# An antibody interface with a CHC2-type zinc finger protein

The target is a zinc finger CHC2-type domain-containing protein from Thermodesulfobacteriota.

Target sequence: MKKFPSNELFELRNAIPVEILIQNILRVPCKTSEGVFRFLCPVCNEFQTGINPNVNLVRCFRCERNFNAIDLVMENQGCGFKESVVFLKQLLGNMQ

Starting antibody Fv, numbered sequentially along each chain: VH: QVQLVESGGGVVQPGRSLRLSCAASGFTFSDYAMHWVRQAPGKGLEWVALIWFDGSRKYYADSVKGRFTISRDNSKNTVYLQVNTLRAEDTALYYCARDLSPVSGGTIFNLGYWGQGTLVTVSS VL: QSVLTQPPSVSAAPGQMVTISCSGSSSNFVLNLLSWYQHLPGTAPKLLIYDANKRPSGIPDRFSGSKSGTSVTLGITGLQTGDEADYYCGTLRVRNVRLVFGGGTKLTVL

The two are predicted to dock like this:
């Protein structure tokens, strides 16, 4: 199995704000509740979620789990790590 | 009906500052991302900045990053653009624009509604 | 550095059709989110197409969008003299997130 460079993985996790990935790319159900952005957790299907823009992560408070962009693609698409990396590389134009 | 009214433009010397304002009405302002877009004389459209519905995210074009600051006051239904260290190339008509959909509607880069613009002229 | 490229001008007679292409110089552009804007002289720009091929309410179906490979195309059928305007594509650029417009296309209806 070919190992991905760590700087490439860092870029894939951070090149797209997770709220843009969720709303516009993955089309995950979203809402605003009392001024807070919520999305449907891809694991437990609850809106008990939030975004931390400083580190480009999301959190499901019910699952008690953080998700980066790679995790979100894996859970949303039902795919493995390699497939999620390919998805993000295609989105960023690294593969046609 | 959606209305966006820009103000604060004028004639200024290079190196000076202005504060542009955009007063919004006819929609729930705090549900929407807001943008500034400019057009220099004889040139095309240039996106300048975006602020998210709650102000937690701000994005800038490379040409203005570090000099311009976007902000909003949801209690006054107003978005601002502080334009500092003005250069001749900043001369433009500055439009305020709203996204087509609220943030919950899934898109934040489709500029569905525009004001008529406020002119900034930078000259000696 | 990254630009969206449009032809500088296109022209056709009333009743004809035209297409206007938009392509990215970099694969960093998200073409599935590309929008088209009409800019009539003396007015604010108007959104015609979003998400590459969707029409906002009030836009007639003679305006259409399509995406093929690395290019997105605005199609206008049944040209009217009132369609004479500048047309801009715009989309999300990833890596330092921003909206980028193309250079614009002047449509002349002769």
């Amino acid at each position: 199995m070919k190992k991905f460079p760590s700087n490439e993985l860092f870029e894939l996790r951070n090149a797209i704000p997770v709220e843009i990935l969720i709303q516009n790319i993955l089309r995950v159900p979203c809402k605003t509740s009392e001024g807070v952005f919520r999305f449907l957790c891809p694991v437990c299907n609850e809106f008990q979620t939030g975004i931390n823009p400083n580190v480009n992560l999301v959190r499901c408070f019910r699952c008690e789990r953080n998700f980066n962009a790679i995790d979100l693609v894996m859970e949303n698409q039902g795919c493995g790590f390699k497939e999620s990396v390919v998805f993000l590389k295609q989105l960023l134009g690294n593969m046609q | 009906q959606v209305q966006l009214v820009e103000s604060g433009g004028g004639v200024v010397q290079p190196g000076r500052s202005l504060r542009l304002s955009c007063a919004a009405s006819g929609f729930t302002f705090s549900d929407y991302a807001m943008h500034w877009v400019r057009q220099a004389p004889g040139k095309g459209l240039e996106w300048v900045a975006l602020i998210w519905f709650d102000g937690s995210r701000k994005y800038y074009a490379d040409s203005v990053k570090g000099r311009f600051t976007i902000s909003r006051d949801n209690s006054k239904n107003t978005v601002y653009l502080q334009v500092n260290t003005l250069r001749a190339e900043d001369t433009a008509l500055y439009y305020c624009a709203r996204d087509l959909s609220p943030v919950s509607g899934g898109t934040i880069f489709n500029l569905g509604y525009w004001g008529q613009g406020t002119l900034v002229t930078v000259s000696s | 550095q990254s630009v969206l490229t449009q032809p500088p001008s296109v022209s056709a007679a009333p009743g004809q059709m035209v297409t206007i292409s938009c392509s990215g110089s970099s694969s960093n552009f998200v073409l599935n989110l590309l929008s088209w804007y009409q800019h009539l002289p003396g007015t604010a720009p108007k959104l015609l197409i979003y998400d590459a091929n969707k029409r906002p309410s009030g836009i007639p179906d003679r305006f259409s969008g399509s995406k093929s490979g690395t290019s997105v195309t605005l199609g206008i059928t049944g040209l009217q003299t009132g369609d004479e305007a500048d047309y801009y594509c715009g989309t999300l650029r990833v890596r330092n997130v921003r909206l980028v417009f193309g250079g614009g296309t002047k449509l002349t209806v002769l």

The structures and binding outcomes described here come from computational prediction, not from measurement.

## CDR-H2 and the light-chain loops

The first candidate combines H:R57D and L:V97L (H: and L: mark the antibody's heavy and light chains; unprefixed residues are the target's). H:R57 forms a salt bridge with E19 and lies against P53, while L:V97 rests on P17. The pair is predicted to diminish binding sharply, and no reliable pose emerges. An aspartate facing E19 would plausibly turn attraction into repulsion, though the leucine may contribute.

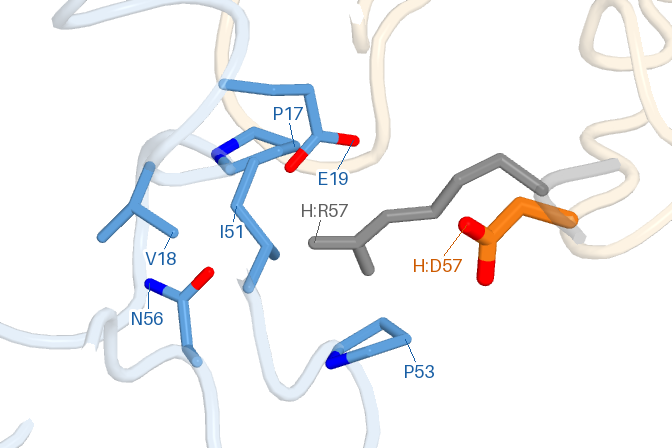
H:R57D overlaid near target E19 and P53, with the old side chain in gray, the new one in orange and target residues in blue. Only one of the repeated predictions is pictured each time, with dashes for its possible hydrogen bonds; only those that persist from model to model count as bonds in the text.

The next candidate carries H:P102S, L:N32Y and L:L33E. Of the original residues, only L:L33 touches the target consistently, at N24. This design comes out ahead in the prediction and becomes the best design so far. L:Y32 hydrogen-bonds to the I25 backbone and leans on R27, while L:E33 hydrogen-bonds to N24 and pairs with the charge of R27. H:S102 makes no lasting contact, although its loop gains backbone hydrogen bonds to Q23 and T32. Supplying polar partners for N24 and R27 probably helps, but no substitution can be credited alone.

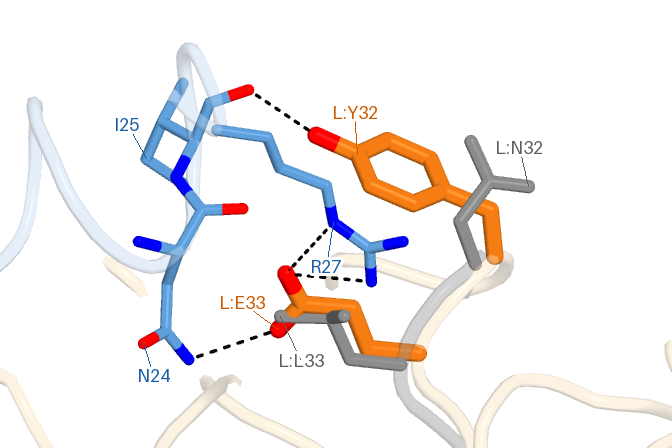
L:N32Y and L:L33E overlaid beside target N24, I25 and R27.

On this new background, L:S27D and L:L92P replace a serine hydrogen-bonded to the Q90 backbone and a leucine lying against N24. The candidate is predicted to bind much worse and cannot be placed with confidence. Aspartate ordinarily cannot donate a hydrogen bond as serine does, and proline may distort CDR-L3.

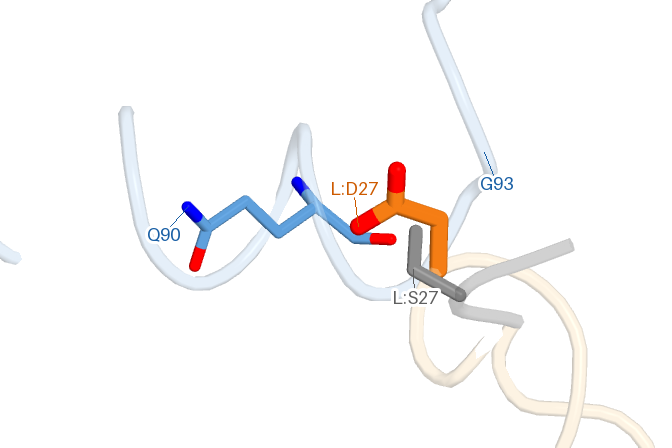
L:S27D overlaid near target Q90 and G93.

L:V30F arrives together with L:R95S. The valine only grazes I25, whereas the arginine forms a salt bridge with E11 and both contacts L92 and hydrogen-bonds to its backbone. The prediction puts this candidate far behind, with its position on the target uncertain. Serine has neither the reach nor the charge to replace arginine, and phenylalanine may crowd CDR-L1.

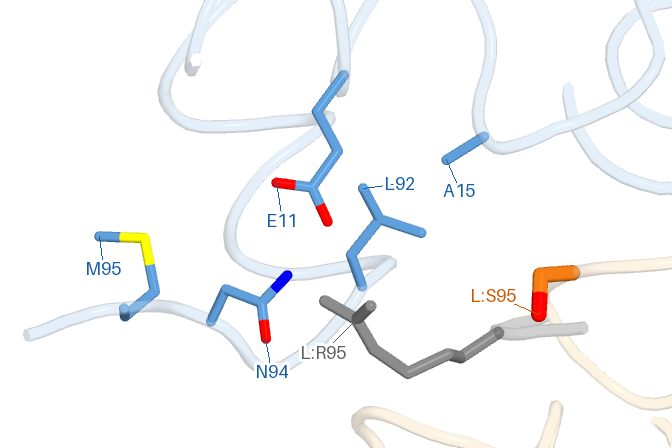
L:R95S with target E11, A15 and L92.

## The surface around N24, I25 and R27

Another candidate pairs H:D54E, at a residue that brushes G35, with L:Y32K, at the tyrosine engaging I25 and R27. Much weaker binding is predicted, and no dependable pose results. Lysine would bring a positive charge close to R27, a likely penalty, although the effect of the longer glutamate is unknown.

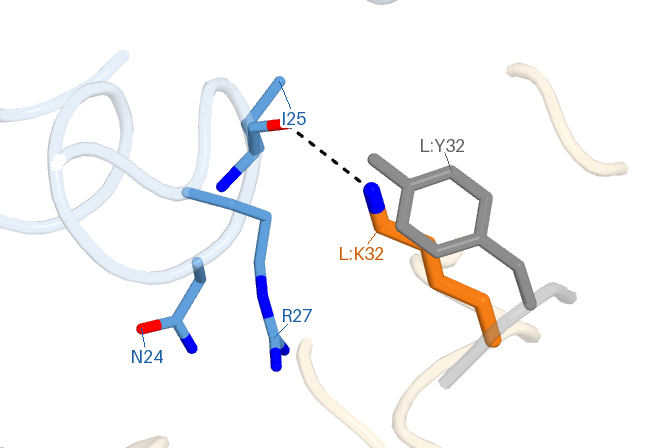
L:Y32K beside target N24, I25 and R27.

H:W52S, L:Y32F and L:E33L are then tried together. The tryptophan covers E19 and F37, and the light-chain residues provide polar bonds to N24, I25 and R27. This set is predicted to be harmful. The antibody shifts, H:S52 has no stable contact, and L:F32 and L:L33 merely skim the target. Losing both a broad aromatic surface and polar partners probably outweighs new contacts elsewhere, such as H:F53 on F37.

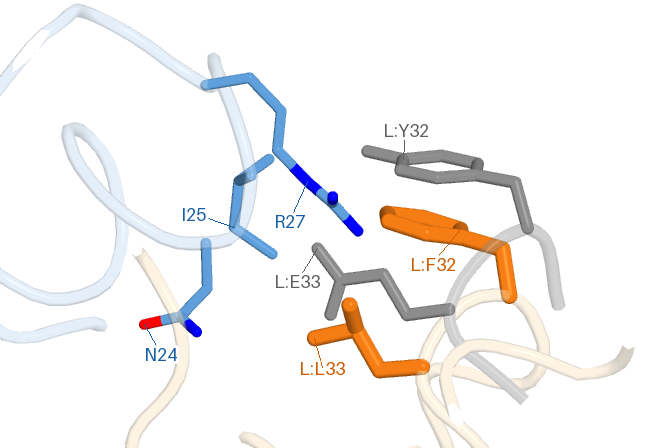
L:Y32F and L:E33L beside target N24, I25 and R27.

L:Y32R revisits the tyrosine, accompanied by L:V94H, which replaces a valine nestled against I16 and L91. The candidate is predicted to bind far more weakly and finds no convincing orientation. As with lysine, repulsion from R27 is plausible, but histidine may also suit the hydrophobic patch poorly.

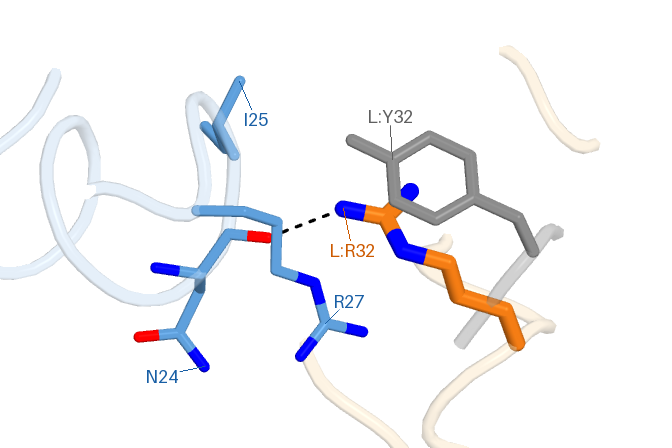
L:Y32R near target N24, I25 and R27.

The following candidate contains H:T107N, L:L92Q and L:R95V. H:T107 lies against N24 and R27, L:L92 also meets N24, and L:R95 links E11 and L92. It falls far behind in the prediction, leaving no trustworthy contacts to inspect. Both candidates that remove L:R95 fare badly, which suggests that its salt bridge matters, though neither isolates it.

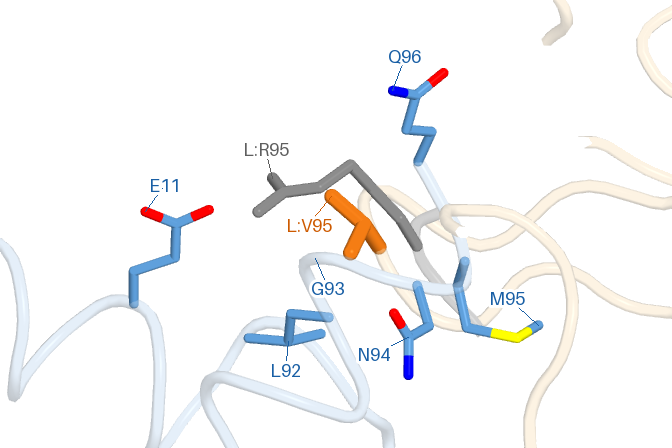
L:R95V with target E11, L92 and G93.

## CDR-H3 and its light-chain neighbours

H:S104T and L:V97F enlarge a serine that lightly touches C30 and a valine seated on P17 and I20. Predicted binding is greatly diminished, and the pose is unresolved. Both leucine and phenylalanine at L:97 have now appeared in poor candidates, so space there may be limited, although each came with another substitution.

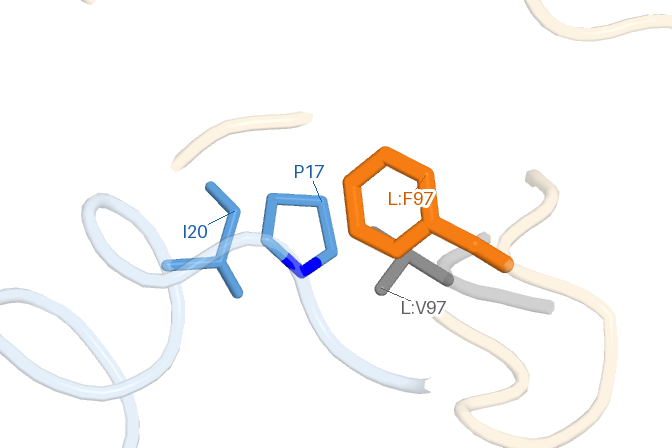
L:V97F against target P17 and I20.

L:S27G and L:D51G remove, respectively, the side chain bonded to the Q90 backbone and one forming a salt bridge with R27. This candidate is predicted to bind much worse. L:G27 only skims the stretch from Q90 to G93, L:G51 makes no persistent contact, and H:I108 loses its hold on Q23 and N24. The missing salt bridge is a likely cause, perhaps compounded by the flexibility of glycine.

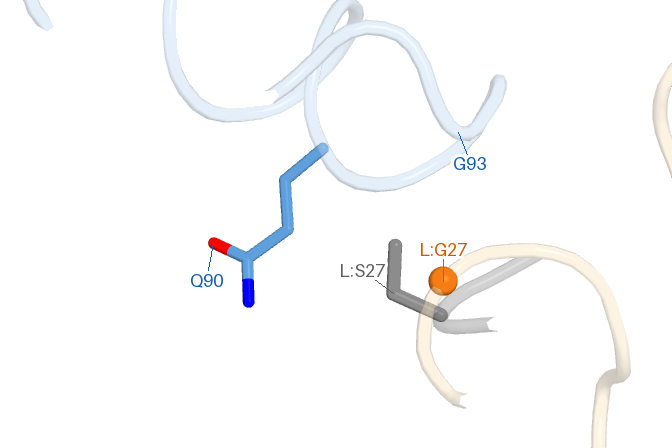
L:S27G near target Q90 and G93.

Next come H:I108Q and L:L92Y. The isoleucine contacts Q23 and hydrogen-bonds through its backbone to N24, which the leucine also touches. The pair is predicted to be harmless but brings no clear gain, so it is not retained. H:Q108 keeps the backbone bond and rests on I20, while L:Y92 hydrogen-bonds to N24. Because a backbone bond needs no particular side chain, H:108 may have some latitude.

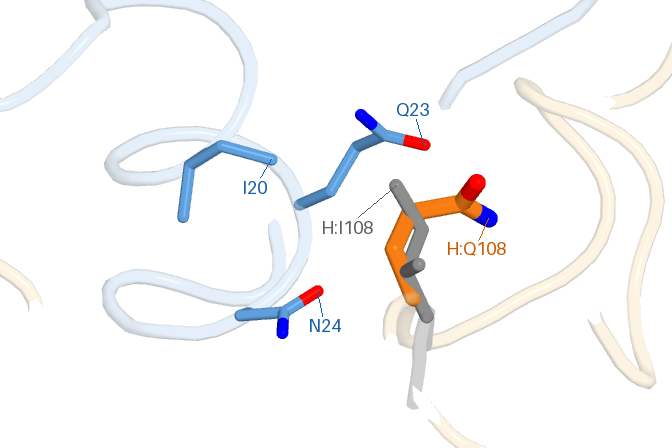
H:I108Q with target I20, Q23 and N24.

## CDR-L1 and the heavy-chain loops

H:S102P restores the original proline at a position without a consistent contact, while L:Y32T replaces the tyrosine touching I25 and R27. Together they are predicted to boost binding, giving a new best design so far. The pose shifts: L:T32 only grazes I25 and L91, and H:P102 still makes no lasting contact. Meanwhile H:F53 meets F37, H:S104 meets K31 and H:I108 meets I20, as CDR-H3 gives up its bond to T32. The tyrosine is evidently dispensable, and a smaller side chain or a stiffer CDR-H3 may let the antibody settle more favorably.

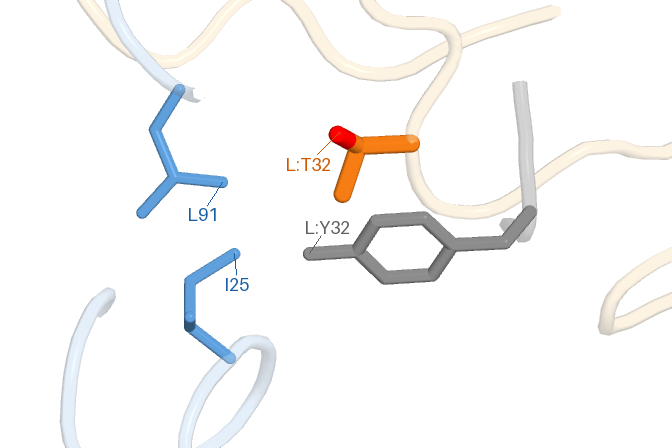
L:Y32T overlaid near target I25 and L91.

From this design, a candidate introduces H:Y59L, H:S104E and L:V30I. H:Y59 rests on P17 and hydrogen-bonds to E19, H:S104 contacts K31, and L:V30 brushes Q90 and L91. Predicted binding is essentially unchanged, and the substitutions are set aside. In a shifted pose, H:L59 keeps P17 but loses the E19 bond, H:E104 fails to pair with K31, and L:I30 skims N24 and I25. L:D51 also loses its salt bridge, but new hydrogen bonds from H:D31 to G35 and from H:R57 to N56 may compensate.

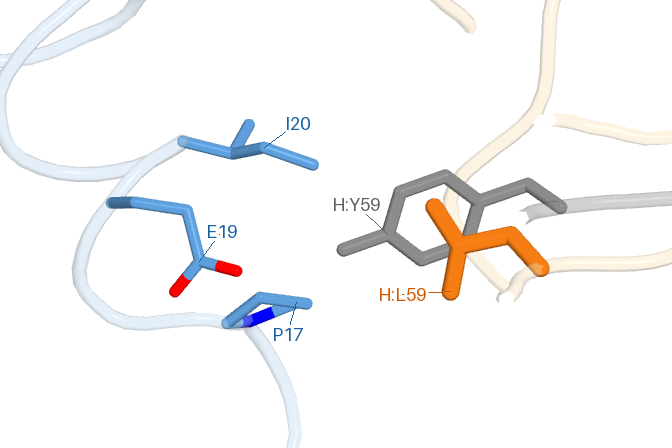
H:Y59L with target P17, E19 and I20.

H:S104L and L:E33Y alter the serine beside K31 and the glutamate that touches N24 and pairs with R27. The candidate is predicted to bind far worse, with no credible pose. Either bulkier side chain might obstruct the fit, and tyrosine may be an awkward partner for N24 at this spot.

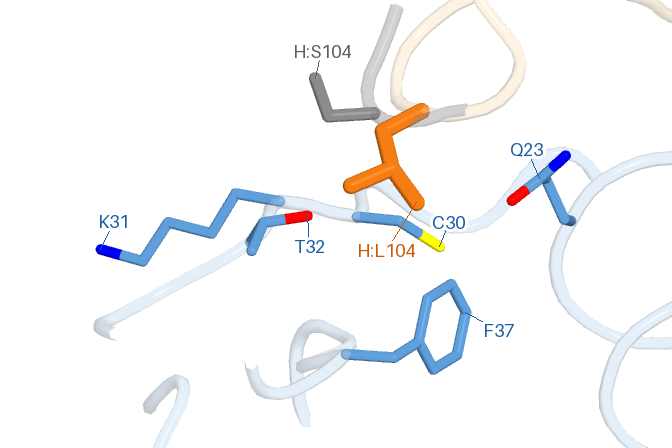
H:S104L near target Q23, K31 and F37.

L:F29D and L:E33N change a phenylalanine with no regular target contact and the same glutamate that engages N24 and R27. This candidate is predicted to bind more tightly and becomes the best design so far. L:N33 lies against N24 and hydrogen-bonds to its backbone, while R27 keeps L:D51 as a salt-bridge partner. A compact amide may therefore suit this site better than a longer acid. L:D29 makes no stable contact, so the contacts do not explain any part it plays.

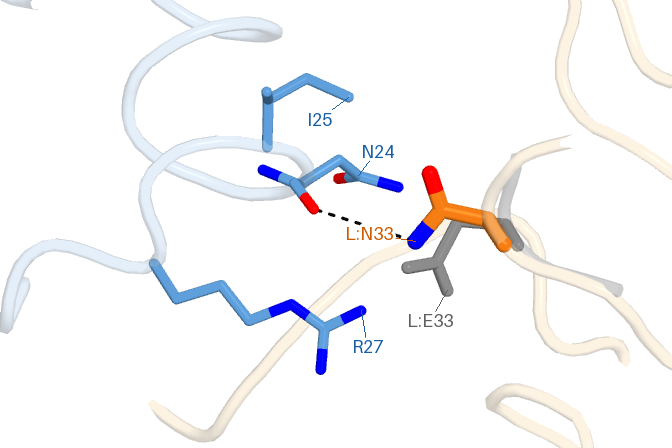
L:E33N beside target N24, I25 and R27.

## The interface as a whole

That candidate is the best design overall. It differs from the start by L:F29D, L:N32T and L:L33N, all in CDR-L1, and is predicted to bind far better, with a confidently modelled interface.

Final sequences: VH: QVQLVESGGGVVQPGRSLRLSCAASGFTFSDYAMHWVRQAPGKGLEWVALIWFDGSRKYYADSVKGRFTISRDNSKNTVYLQVNTLRAEDTALYYCARDLSPVSGGTIFNLGYWGQGTLVTVSS VL: QSVLTQPPSVSAAPGQMVTISCSGSSSNDVLTNLSWYQHLPGTAPKLLIYDANKRPSGIPDRFSGSKSGTSVTLGITGLQTGDEADYYCGTLRVRNVRLVFGGGTKLTVL

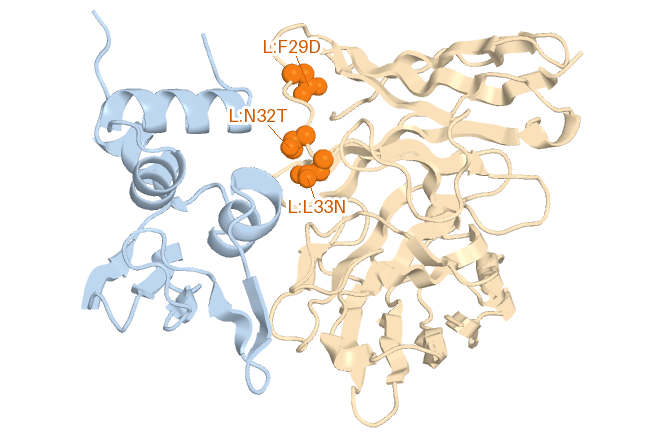
The final complex, with the target in pale blue, the antibody in pale orange and side chains that differ from the start as orange spheres.

Since substitutions were always tested in groups, preferences at single positions remain inferences. The predictions favor complementary charges: arginine at H:57 for E19, arginine at L:95 for E11, and aspartate at L:51 for R27. They also favor aromatic residues at H:52 and H:53 around F37, and compact valines at L:94 and L:97 for the hydrophobic surfaces of I16, L91, P17 and I20. Around N24, the preferred arrangement combines H:T107, the backbone of H:108 and a short hydrogen-bonding side chain at L:33, with a small, neutral threonine nearby at L:32.

H:59, H:108 and L:92 appear to tolerate some change. The predictions argue against an acid facing E19, a positive charge at L:32, added bulk at L:33 or L:97, proline at L:92, and removal of the arginines that reach the target's glutamates.